# Editing an antibody Fv against an archaeal DNA polymerase beta domain protein

The target is a region of an archaeal DNA polymerase beta domain protein.

Target sequence: MEIVLSTAREIDPESEVYIFGSVAEGRSLPSSDIDILIVTEKDAAEILPKLWERGVKTPFEIHVVKKNALEIYRRKTKLIKAEDYLATSKIPLAPS

The binder is an antibody Fv with a heavy chain (HC) and a light chain (LC).

Starting design: VH: EVQLVESGGGLVQPGGSLRLSCAASGFTSPVKKYHWVRQAPGQGLEWVAYIDDFLDETSYADSVKGRFTISADTSKNTAYLQMNSLRAEDTAVYYCARGRYVVGPGTKPGYKYYWGQGTLVTVSS VL: DIQMTQSPSSLSASVGDRVTITCRASQSIYNFLAWYQQKPGKAPKLLIYSASNLESGVPSRFSGSRSGTDFTLTISSLQPEDFATYYCQQDYYDYPVLTFGQGTKVEIK

Modelled complex:
């Protein structure tokens, strides 16, 4: 998680990173990918190749959107901001 | 494992209608993005339609606009292609496809599409 | 719109030959390009994704490369099972349309 957040912010300091899907809702299975939403005005092609180069250890499914899509996501799913998760991370994400 | 299975193909007369289904399994993300792609006999691959059911966005190839409608049913993990006013040139094998961008240990990063086996639609008198 | 120009449209080659197929994108698509193999009566089979990543179970004689908007599929030593039609496909993340090259038929000489 820290690697995803730091990579996104290196490319776009105004980017935001959220966790969503079954992991964020506490319903994940051990084999579940963690759904990640990256909100940025930069092209996805500037961010996505960097994530592998940084040694990501947990399987993530990455979704990249512009800022105008964020409120649609908020209405349809629970979003946990990556910073808030890291700051309060006594609640485990399965299976990290 | 992820899997896509198309169904609903068959023989139909010109001007007729047909509904194709794409049943997805093994995908856990709530974001569902589907494409339909077709291949006429002896021809190349032609993109037909796209849906992002999270953003409620659709797009269509010019050759099918106004006649075909893509939709998705989140509760059934299924995408559909409603084909109306069918023409002989719509005869093809129809594939559904769903892409994911996944990163993780032991896997090189990339946007990778998963395809079904295809379903044949024949439009003939 | 993103156009994919694939060449050649066909070629004849012998077992053991080195075969090269190219696609050119009409704009930058970074590495969002896949290569497929298709045999008559079969669905397309993924060979290469993200321009250069070999799909699981695909022989190492297949490779992909990128130089700017030019993409190349190479078969280092053609085998009898490699006679097929090959397609490139762009899947640029920020463009919700798939565009295919016209195909390259590889025939036995």
């Amino acid at each position: 998680m820290e690697i995803v957040l730091s990579t996104a912010r290196e490319i776009d300091p105004e980017s935001e990173v959220y966790i969503f899907g079954s992991v964020a809702e506490g319903r994940s299975l051990p084999s579940s990918d963690i759904d990640i939403l990256i909100v940025t005005e930069k092209d996805a092609a500037e961010i996505l190749p960097k994530l592998w180069e940084r040694g990501v250890k947990t399987p993530f499914e990455i979704h990249v959107v512009k800022k105008n899509a964020l409120e649609i996501y908020r209405r349809k799913t629970k979003l946990i901001k990556a910073e808030d998760y890291l700051a309060t991370s006594k609640i485990p994400l399965a299976p990290s | 494992e992820v899997q896509l299975v198309e169904s609903g193909g068959g023989l139909v007369q010109p001007g007729g209608s047909l509904r194709l289904s794409c049943a997805a399994s093994g995908f856990t993300s709530p974001v569902k993005k589907y494409h339909w792609v077709r291949q006429a006999p002896g021809q190349g691959l032609e993109w037909v339609a796209y849906i992002d059911d999270f953003l409620d966005e659709t797009s269509y190839a010019d050759s099918v606009k106004g006649r075909f409608t893509i939709s998705a049913d989140t509760s059934k993990n299924t995408a559909y292609l409603q084909m109306n006013s069918l023409r002989a040139e719509d005869t093809a094998v129809y594939y559904c496809a769903r892409g994911r961008y996944v990163v993780g240990p032991g896997t090189k990063p990339g946007y990778k599409y998963y395809w079904g086996q295809g379903t044949l639609v024949t439009v003939s008198s | 719109d993103i156009q994919m120009t694939q060449s050649p449209s066909s070629l004849s080659a012998s077992v053991g030959d080195r075969v090269t197929i190219t696609c050119r994108a009409s704009q930058s698509i970074y590495n969002f390009l896949a290569w497929y193999q298709q045999k008559p009566g079969k669905a397309p089979k993924l060979l290469i994704y993200s321009a250069s990543n070999l799909e699981s179970g695909v022989p190492s004689r297949f490779s992909g490369s990128r130089s700017g908007t030019d993409f190349t599929l190479t078969i280092s030593s053609l085998q009898p099972e490699d006679f097929a039609t090959y397609y490139c496909q762009q899947d640029y993340y920020d463009y919700p349309v798939l565009t295919f090259g016209q195909g390259t038929k590889v025939e036995i000489k």

The site spans two helical segments of the target, A44 to W52 and A69 to K76, strand residues D35 and F60 to V64, and nearby loops. Numbering is sequential along each chain and follows no antibody scheme. Binder residues carry HC or LC, and residues without a prefix belong to the target. All structures and outcomes here are computed predictions, plausible but untested by experiment.

## 1. HC S29R/D53W/V103N/P105D

HC S29R/D53W/V103N/P105D scores below the starting design, which remains the running best. In CDR-H1, arginine at HC 29 trades hydrogen bonds to D35 and H63 for salt bridges to D35 and E61, while its neighbors lose their hold on F20 and G21. Tryptophan at HC 53 only grazes K76, giving up a backbone hydrogen bond.

In CDR-H3, asparagine at HC 103 replaces packing against V56, F60 and I62 with mostly polar contacts, and aspartate at HC 105 leaves K57 and T58. The lost nonpolar contact may outweigh the new salt bridges, though no edit is isolated.

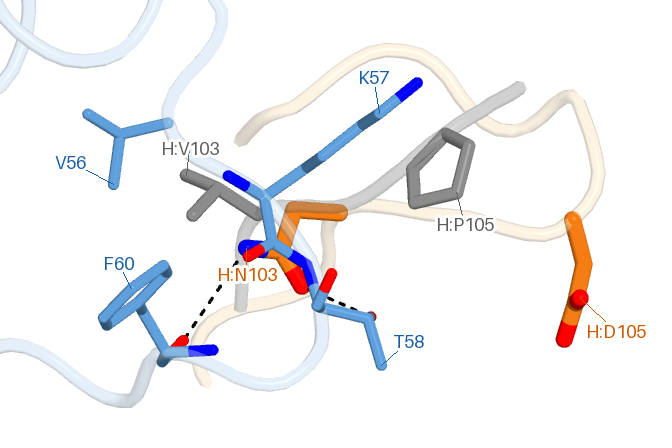
HC V103N/P105D near target V56, K57, T58 and F60, with the old binder laid onto the new pose, old side chains gray, new ones orange and target residues blue. Each close-up shows one of several predicted models, with close polar atoms joined by dashes; the discussion ignores those that don't recur across predictions.

## 2. HC S29T/G106V/K108I

HC S29T/G106V/K108I ranks far lower than the running best, and the mutant cannot be placed reliably on the target. Of the original residues, only HC S29 has steady contacts, its hydrogen bonds to D35 and H63. Threonine may fit there less well, or the branched replacements at HC 106 and 108 may distort CDR-H3.

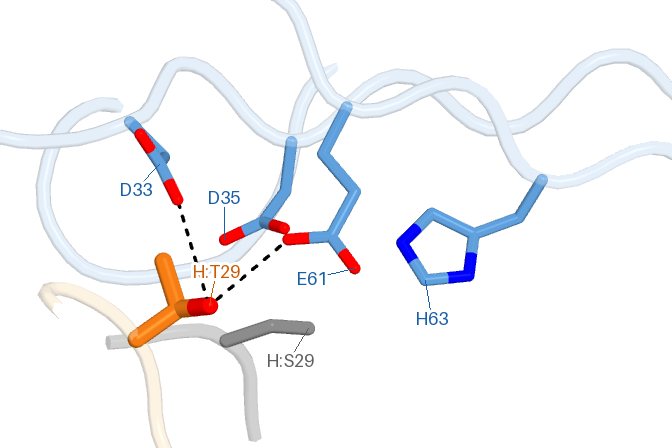
HC S29T beside target D33, D35, E61 and H63.

## 3. HC K108A

HC K108A scores level with the running best and is not kept. Neither lysine nor alanine at this CDR-H3 position contacts the target steadily, so the charge appears dispensable. Elsewhere, HC Y101 loses its hydrogen bond to the L48 backbone, while LC Y92 gains one to D43 and LC Y93 reaches H63.

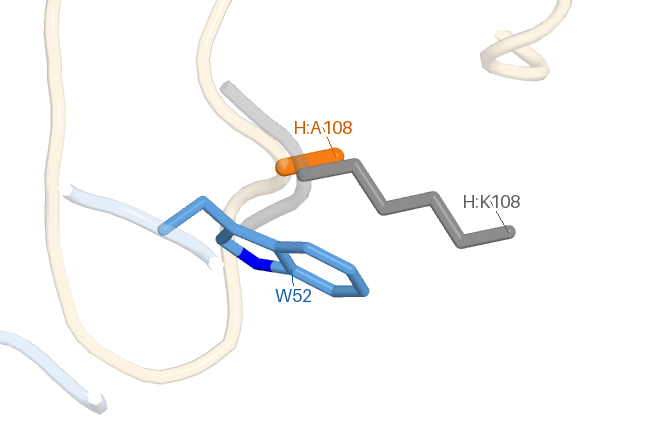
HC K108A with target W52.

## 4. HC V31K

HC V31K is predicted to diminish binding sharply and is discarded. The CDR-H1 valine sits against the rings of F20, H63 and Y73, and with lysine no dependable complex emerges. A long, charged side chain probably suits this aromatic pocket poorly, since burying its amine would mean giving up water.

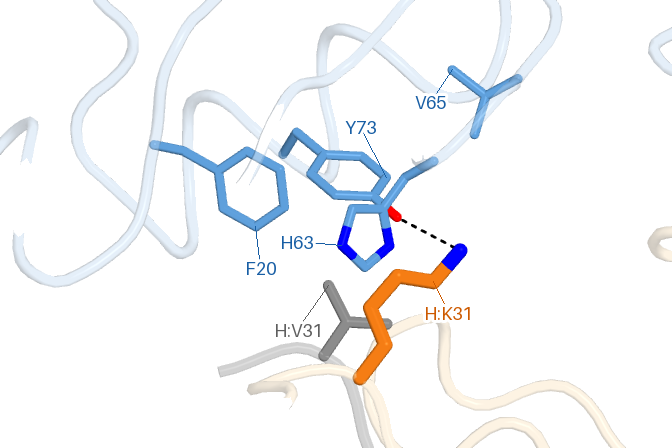
HC V31K among target F20, H63, V65 and Y73.

## 5. LC Y93F

LC Y93F is disfavored by the calculation, and the running best stands. This CDR-L3 tyrosine lies against A44, L48 and V64 and hydrogen-bonds to the V64 backbone. Phenylalanine removes only the hydroxyl, yet the mutant's placement becomes uncertain, suggesting that the hydrogen bond helps anchor the ring.

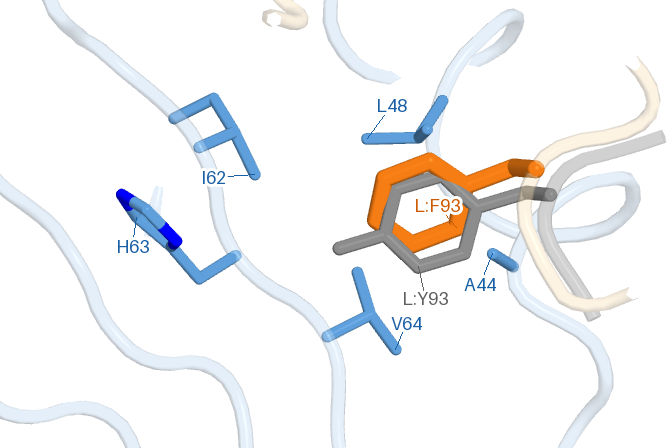
LC Y93F near target A44, L48, I62, H63 and V64.

## 6. HC S29E/P109S and LC Y30G/Y93G

HC S29E/P109S with LC Y30G/Y93G scores far below the running best, and no trustworthy pose results. The glycines remove the rings that cover A45 (LC Y30) and A44, L48 and V64 (LC Y93). Glutamate at HC 29 puts a negative charge where serine bonds to acidic D35, and serine replaces the HC 109 proline that rests on W52. Lost packing and charge repulsion are both plausible causes.

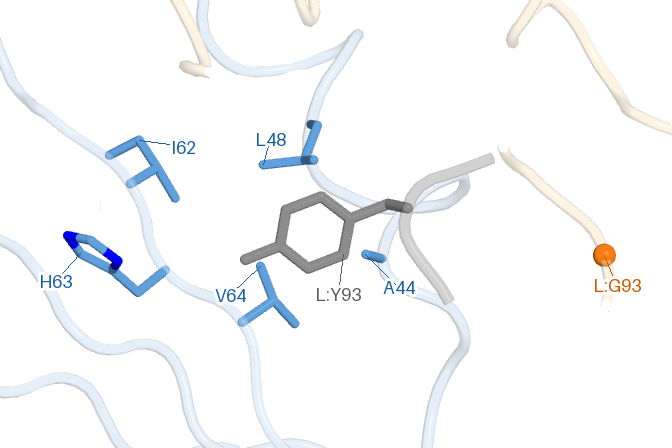
LC Y93G near target A44, L48 and V64, with the mutant laid onto the earlier design's pose.

## 7. HC R100K and LC Y30G/F32Y

The calculation disfavors HC R100K with LC Y30G/F32Y, and the mutant's position on the target is unresolved. HC R100 forms salt bridges to D33 and E61, which lysine may span less well despite its equal charge. In CDR-L1, glycine removes the ring on A45, and tyrosine adds a hydroxyl where LC F32 meets nonpolar A45 and L48. Any of these could contribute.

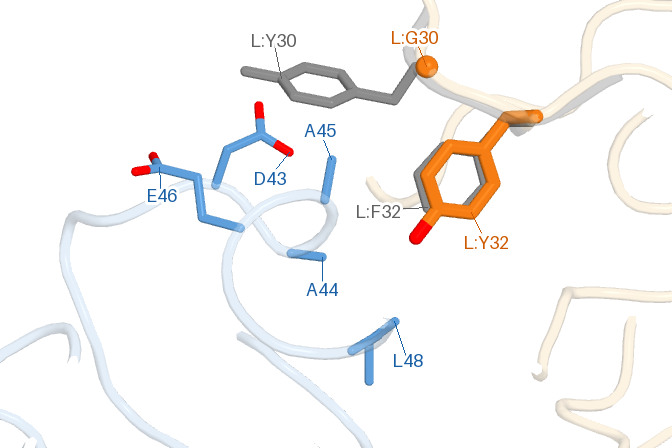
LC Y30G/F32Y beside target D43, A44, A45, E46 and L48.

## 8. LC D94G

LC D94G leaves predicted binding essentially unchanged and is not carried forward. The CDR-L3 aspartate touches A44 and hydrogen-bonds to its backbone, but also lies near the like charge of D43. Glycine has no steady contact, and LC Y92 gains a hydrogen bond to D43. Relief of repulsion may offset what is lost.

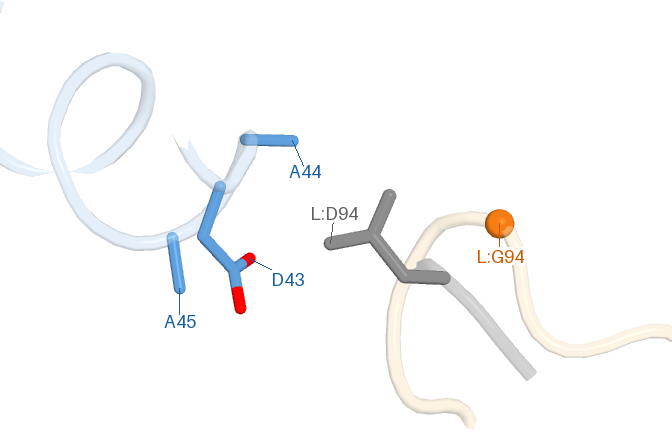
LC D94G near target D43, A44 and A45.

## 9. HC D53N/V102I/P109S/Y111V

HC D53N/V102I/P109S/Y111V is predicted to stabilize the complex, and the mutant becomes the running best. Where valine at HC 102 merely brushes D33 and F60, isoleucine lies against E61 and hydrogen-bonds to W52 through its backbone. Valine at HC 111 reaches W52, unlike the tyrosine, and HC V103 gains L51 and W52. The new residues at HC 109 and 53 keep their respective contacts with W52 and K76.

LC Y92 bonds to D43, while HC Y101 loses its L48 hydrogen bond and I62 packing, and HC P105 leaves T58. Closer enclosure of the large W52 ring by CDR-H3 may explain the gain, but credit belongs to the set.

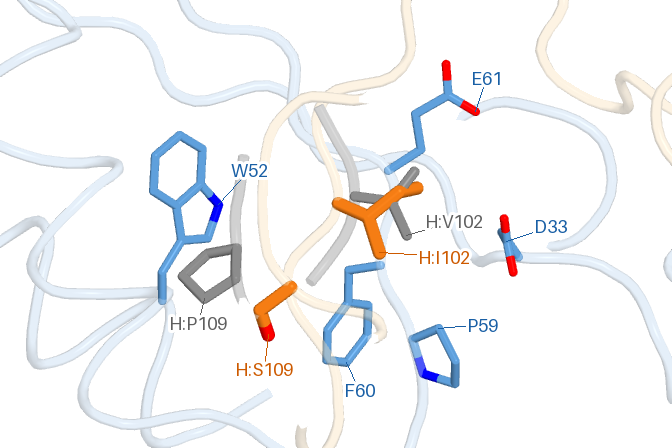
HC V102I/P109S with target D33, W52, P59, F60 and E61.

## 10. HC S29T/P30T/N53D/P105R

HC S29T/P30T/N53D/P105R ranks far lower than the new running best. The hydrogen bond to D35 passes from HC 29, which now touches E61, to HC 30, which keeps F20 but loses G21. Aspartate at HC 53 loses the backbone bond to K76, and arginine at HC 105 abandons K57 and P59.

Although HC T28 gains a hydrogen bond to D33, the unedited HC R100 loses its salt bridges to D33 and E61. That indirect loss may account for much of the drop.

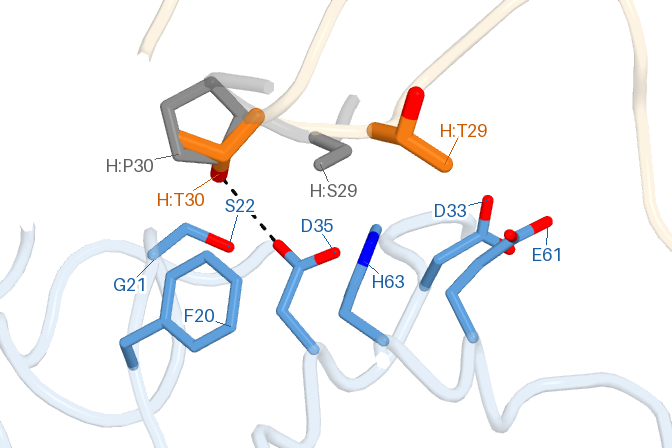
HC S29T/P30T near target F20, G21, D33, D35, E61 and H63.

## 11. HC V31L/F54H/Y101N/S109Y

HC V31L/F54H/Y101N/S109Y is predicted to destabilize the complex greatly, and its geometry cannot be established. Leucine may crowd the F20, H63 and Y73 pocket, while histidine is more polar than the CDR-H2 phenylalanine lying on Y73, K76 and T77. HC 101 pairs backbones with I62 and now loses its ring, whereas HC 109 gains one beside W52. These effects cannot be separated.

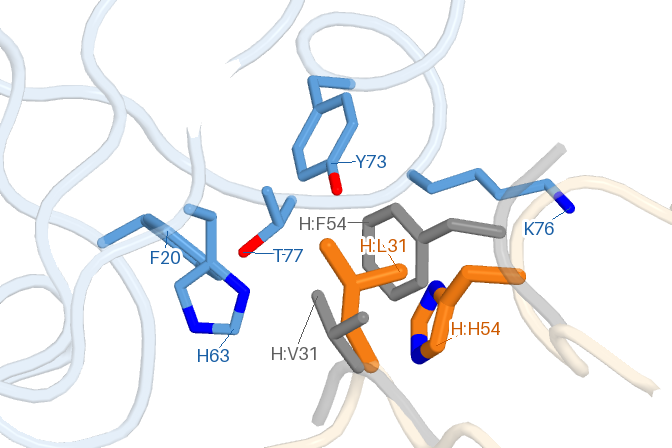
HC V31L/F54H near target F20, H63, Y73, K76 and T77, with the mutant laid onto the earlier design's pose.

## 12. HC I102L

HC I102L is predicted to boost binding and is carried into the running best. Leucine keeps both the backbone hydrogen bond to W52 and the packing against E61, so the contacts do not explain the gain. Moving the branch point away from the backbone might ease the loop's fit.

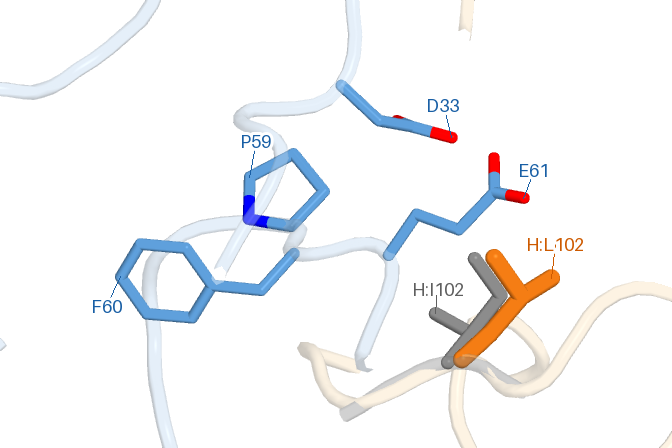
HC I102L beside target D33, P59, F60 and E61.

## 13. HC V111P and LC Y30W/F32Y/Y93F

HC V111P with LC Y30W/F32Y/Y93F scores far below the running best, leaving the binding mode uncertain. Proline constrains the backbone where HC V111 meets W52, tryptophan adds bulk at A45, and tyrosine brings a hydroxyl toward A45, L48 and W52. LC Y93F, already disfavored alone, removes the group that bonds to V64. It probably contributes, but need not explain the whole loss.

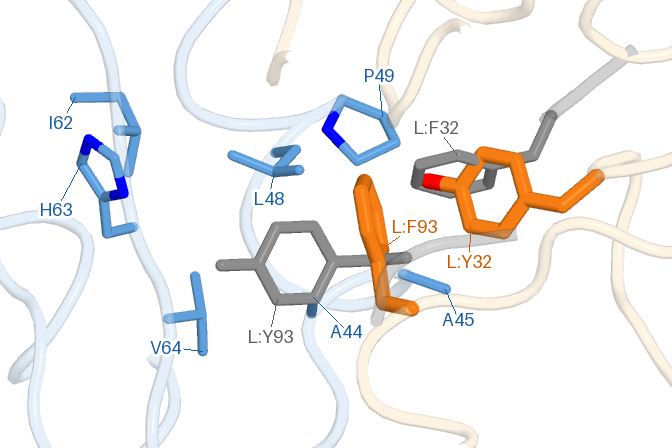
LC F32Y/Y93F near target A44, A45, L48, P49 and V64.

## 14. HC G99F/L102I and LC E55Q

HC G99F/L102I with LC E55Q ranks higher and takes over as the running best. Neither HC 99 in CDR-H3 nor LC 55 in CDR-L2 contacts the target steadily, before or after, and isoleucine at HC 102 keeps the same partners. However, HC Y101 now lies against L48 and W52, and HC V103 reaches G55.

Because leucine scores above isoleucine when tested alone, the gain more likely comes from the other edits, perhaps through repositioning of CDR-H3. Neither is tested separately.

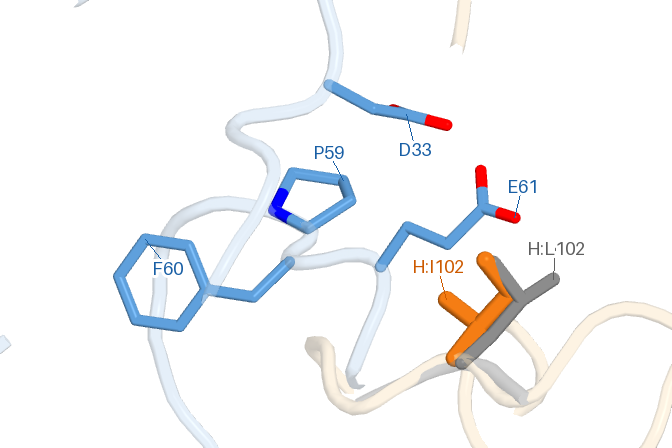
HC L102I beside target D33, P59, F60 and E61.

## 15. LC Y92F

LC Y92F ranks about even with the running best, which is retained. Without its hydroxyl, this CDR-L3 ring loses the hydrogen bond to D43 and rests on A45 instead. The two interactions appear interchangeable, in contrast to LC 93, where the same substitution is disfavored.

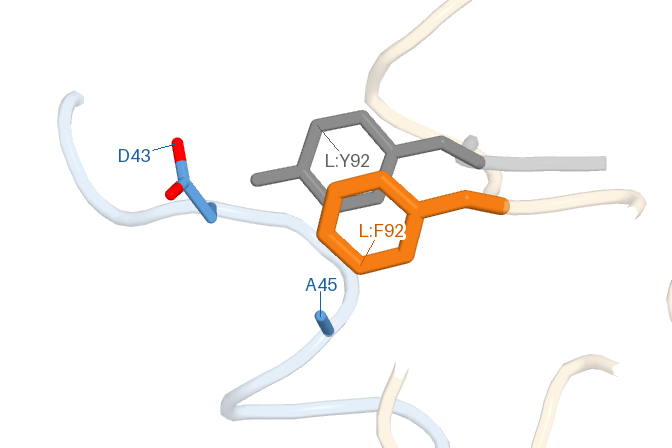
LC Y92F with target D43 and A45.

## 16. HC L55H and LC N31E/Y92Q/Y93N

HC L55H with LC N31E/Y92Q/Y93N is strongly disfavored, and the calculation settles on no clear arrangement. Histidine replaces the CDR-H2 leucine lying on I72 and Y73, and glutamate adds charge at LC 31, which only skims P49. Amides replace the CDR-L3 tyrosines, including LC Y93 with its ring on A44, L48, H63 and V64. Loss of nonpolar packing in both chains is a likely cause.

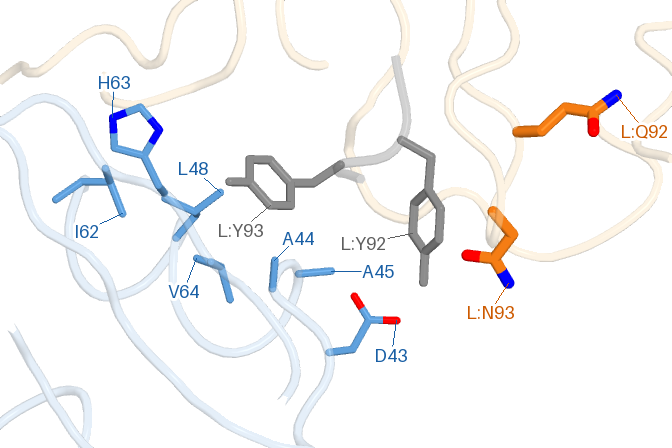
LC Y92Q/Y93N near target D43, A44, L48, H63 and V64, with the mutant laid onto the earlier design's pose.

## The overall best design

The best design is mutant 14, which carries HC D53N/G99F/V102I/P109S/Y111V and LC E55Q. It scores far above the starting design, and its interface is predicted with confidence.

Final design: VH: EVQLVESGGGLVQPGGSLRLSCAASGFTSPVKKYHWVRQAPGQGLEWVAYIDNFLDETSYADSVKGRFTISADTSKNTAYLQMNSLRAEDTAVYYCARFRYIVGPGTKSGVKYYWGQGTLVTVSS VL: DIQMTQSPSSLSASVGDRVTITCRASQSIYNFLAWYQQKPGKAPKLLIYSASNLQSGVPSRFSGSRSGTDFTLTISSLQPEDFATYYCQQDYYDYPVLTFGQGTKVEIK

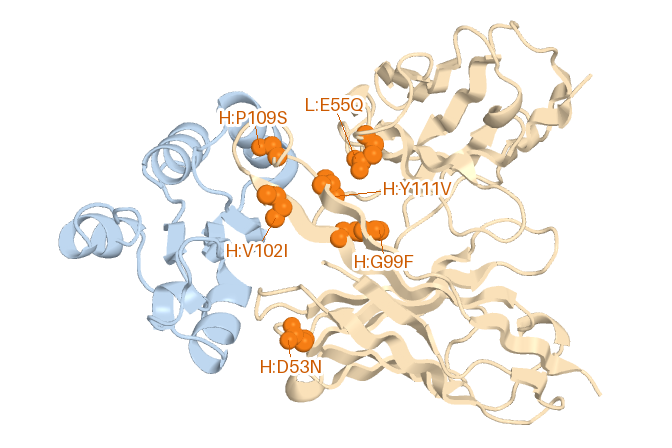
The whole final complex, with the target pale blue, the binder pale orange and side chains that differ from the start as orange spheres.

## What the predictions favor at this site

The predictions favor a CDR-H3 that pairs backbones with the target strand at F60 and I62 and surrounds W52. This arrangement uses tyrosine at HC 101, leucine or isoleucine at HC 102, valine at HC 103 and 111, and serine at HC 109. HC R100 complements acidic D33 and E61.

Single edits give the clearest support for a compact nonpolar residue at HC 31, among F20, H63 and Y73, and for tyrosine at LC 93, whose hydroxyl reaches the V64 backbone. Evidence from combined edits suggests keeping HC S29 at D35, HC P30 on F20, HC P105 at K57, hydrophobic HC F54 and HC L55 around Y73, and aromatic LC Y30 and LC F32 on A45.

HC K108A, LC D94G and LC Y92F are each tolerated. The calculation disfavors charge at HC 31 and loss of the LC 93 hydroxyl and, less certainly, edits that trade nonpolar packing for polar groups or displace HC R100 from its acidic partners.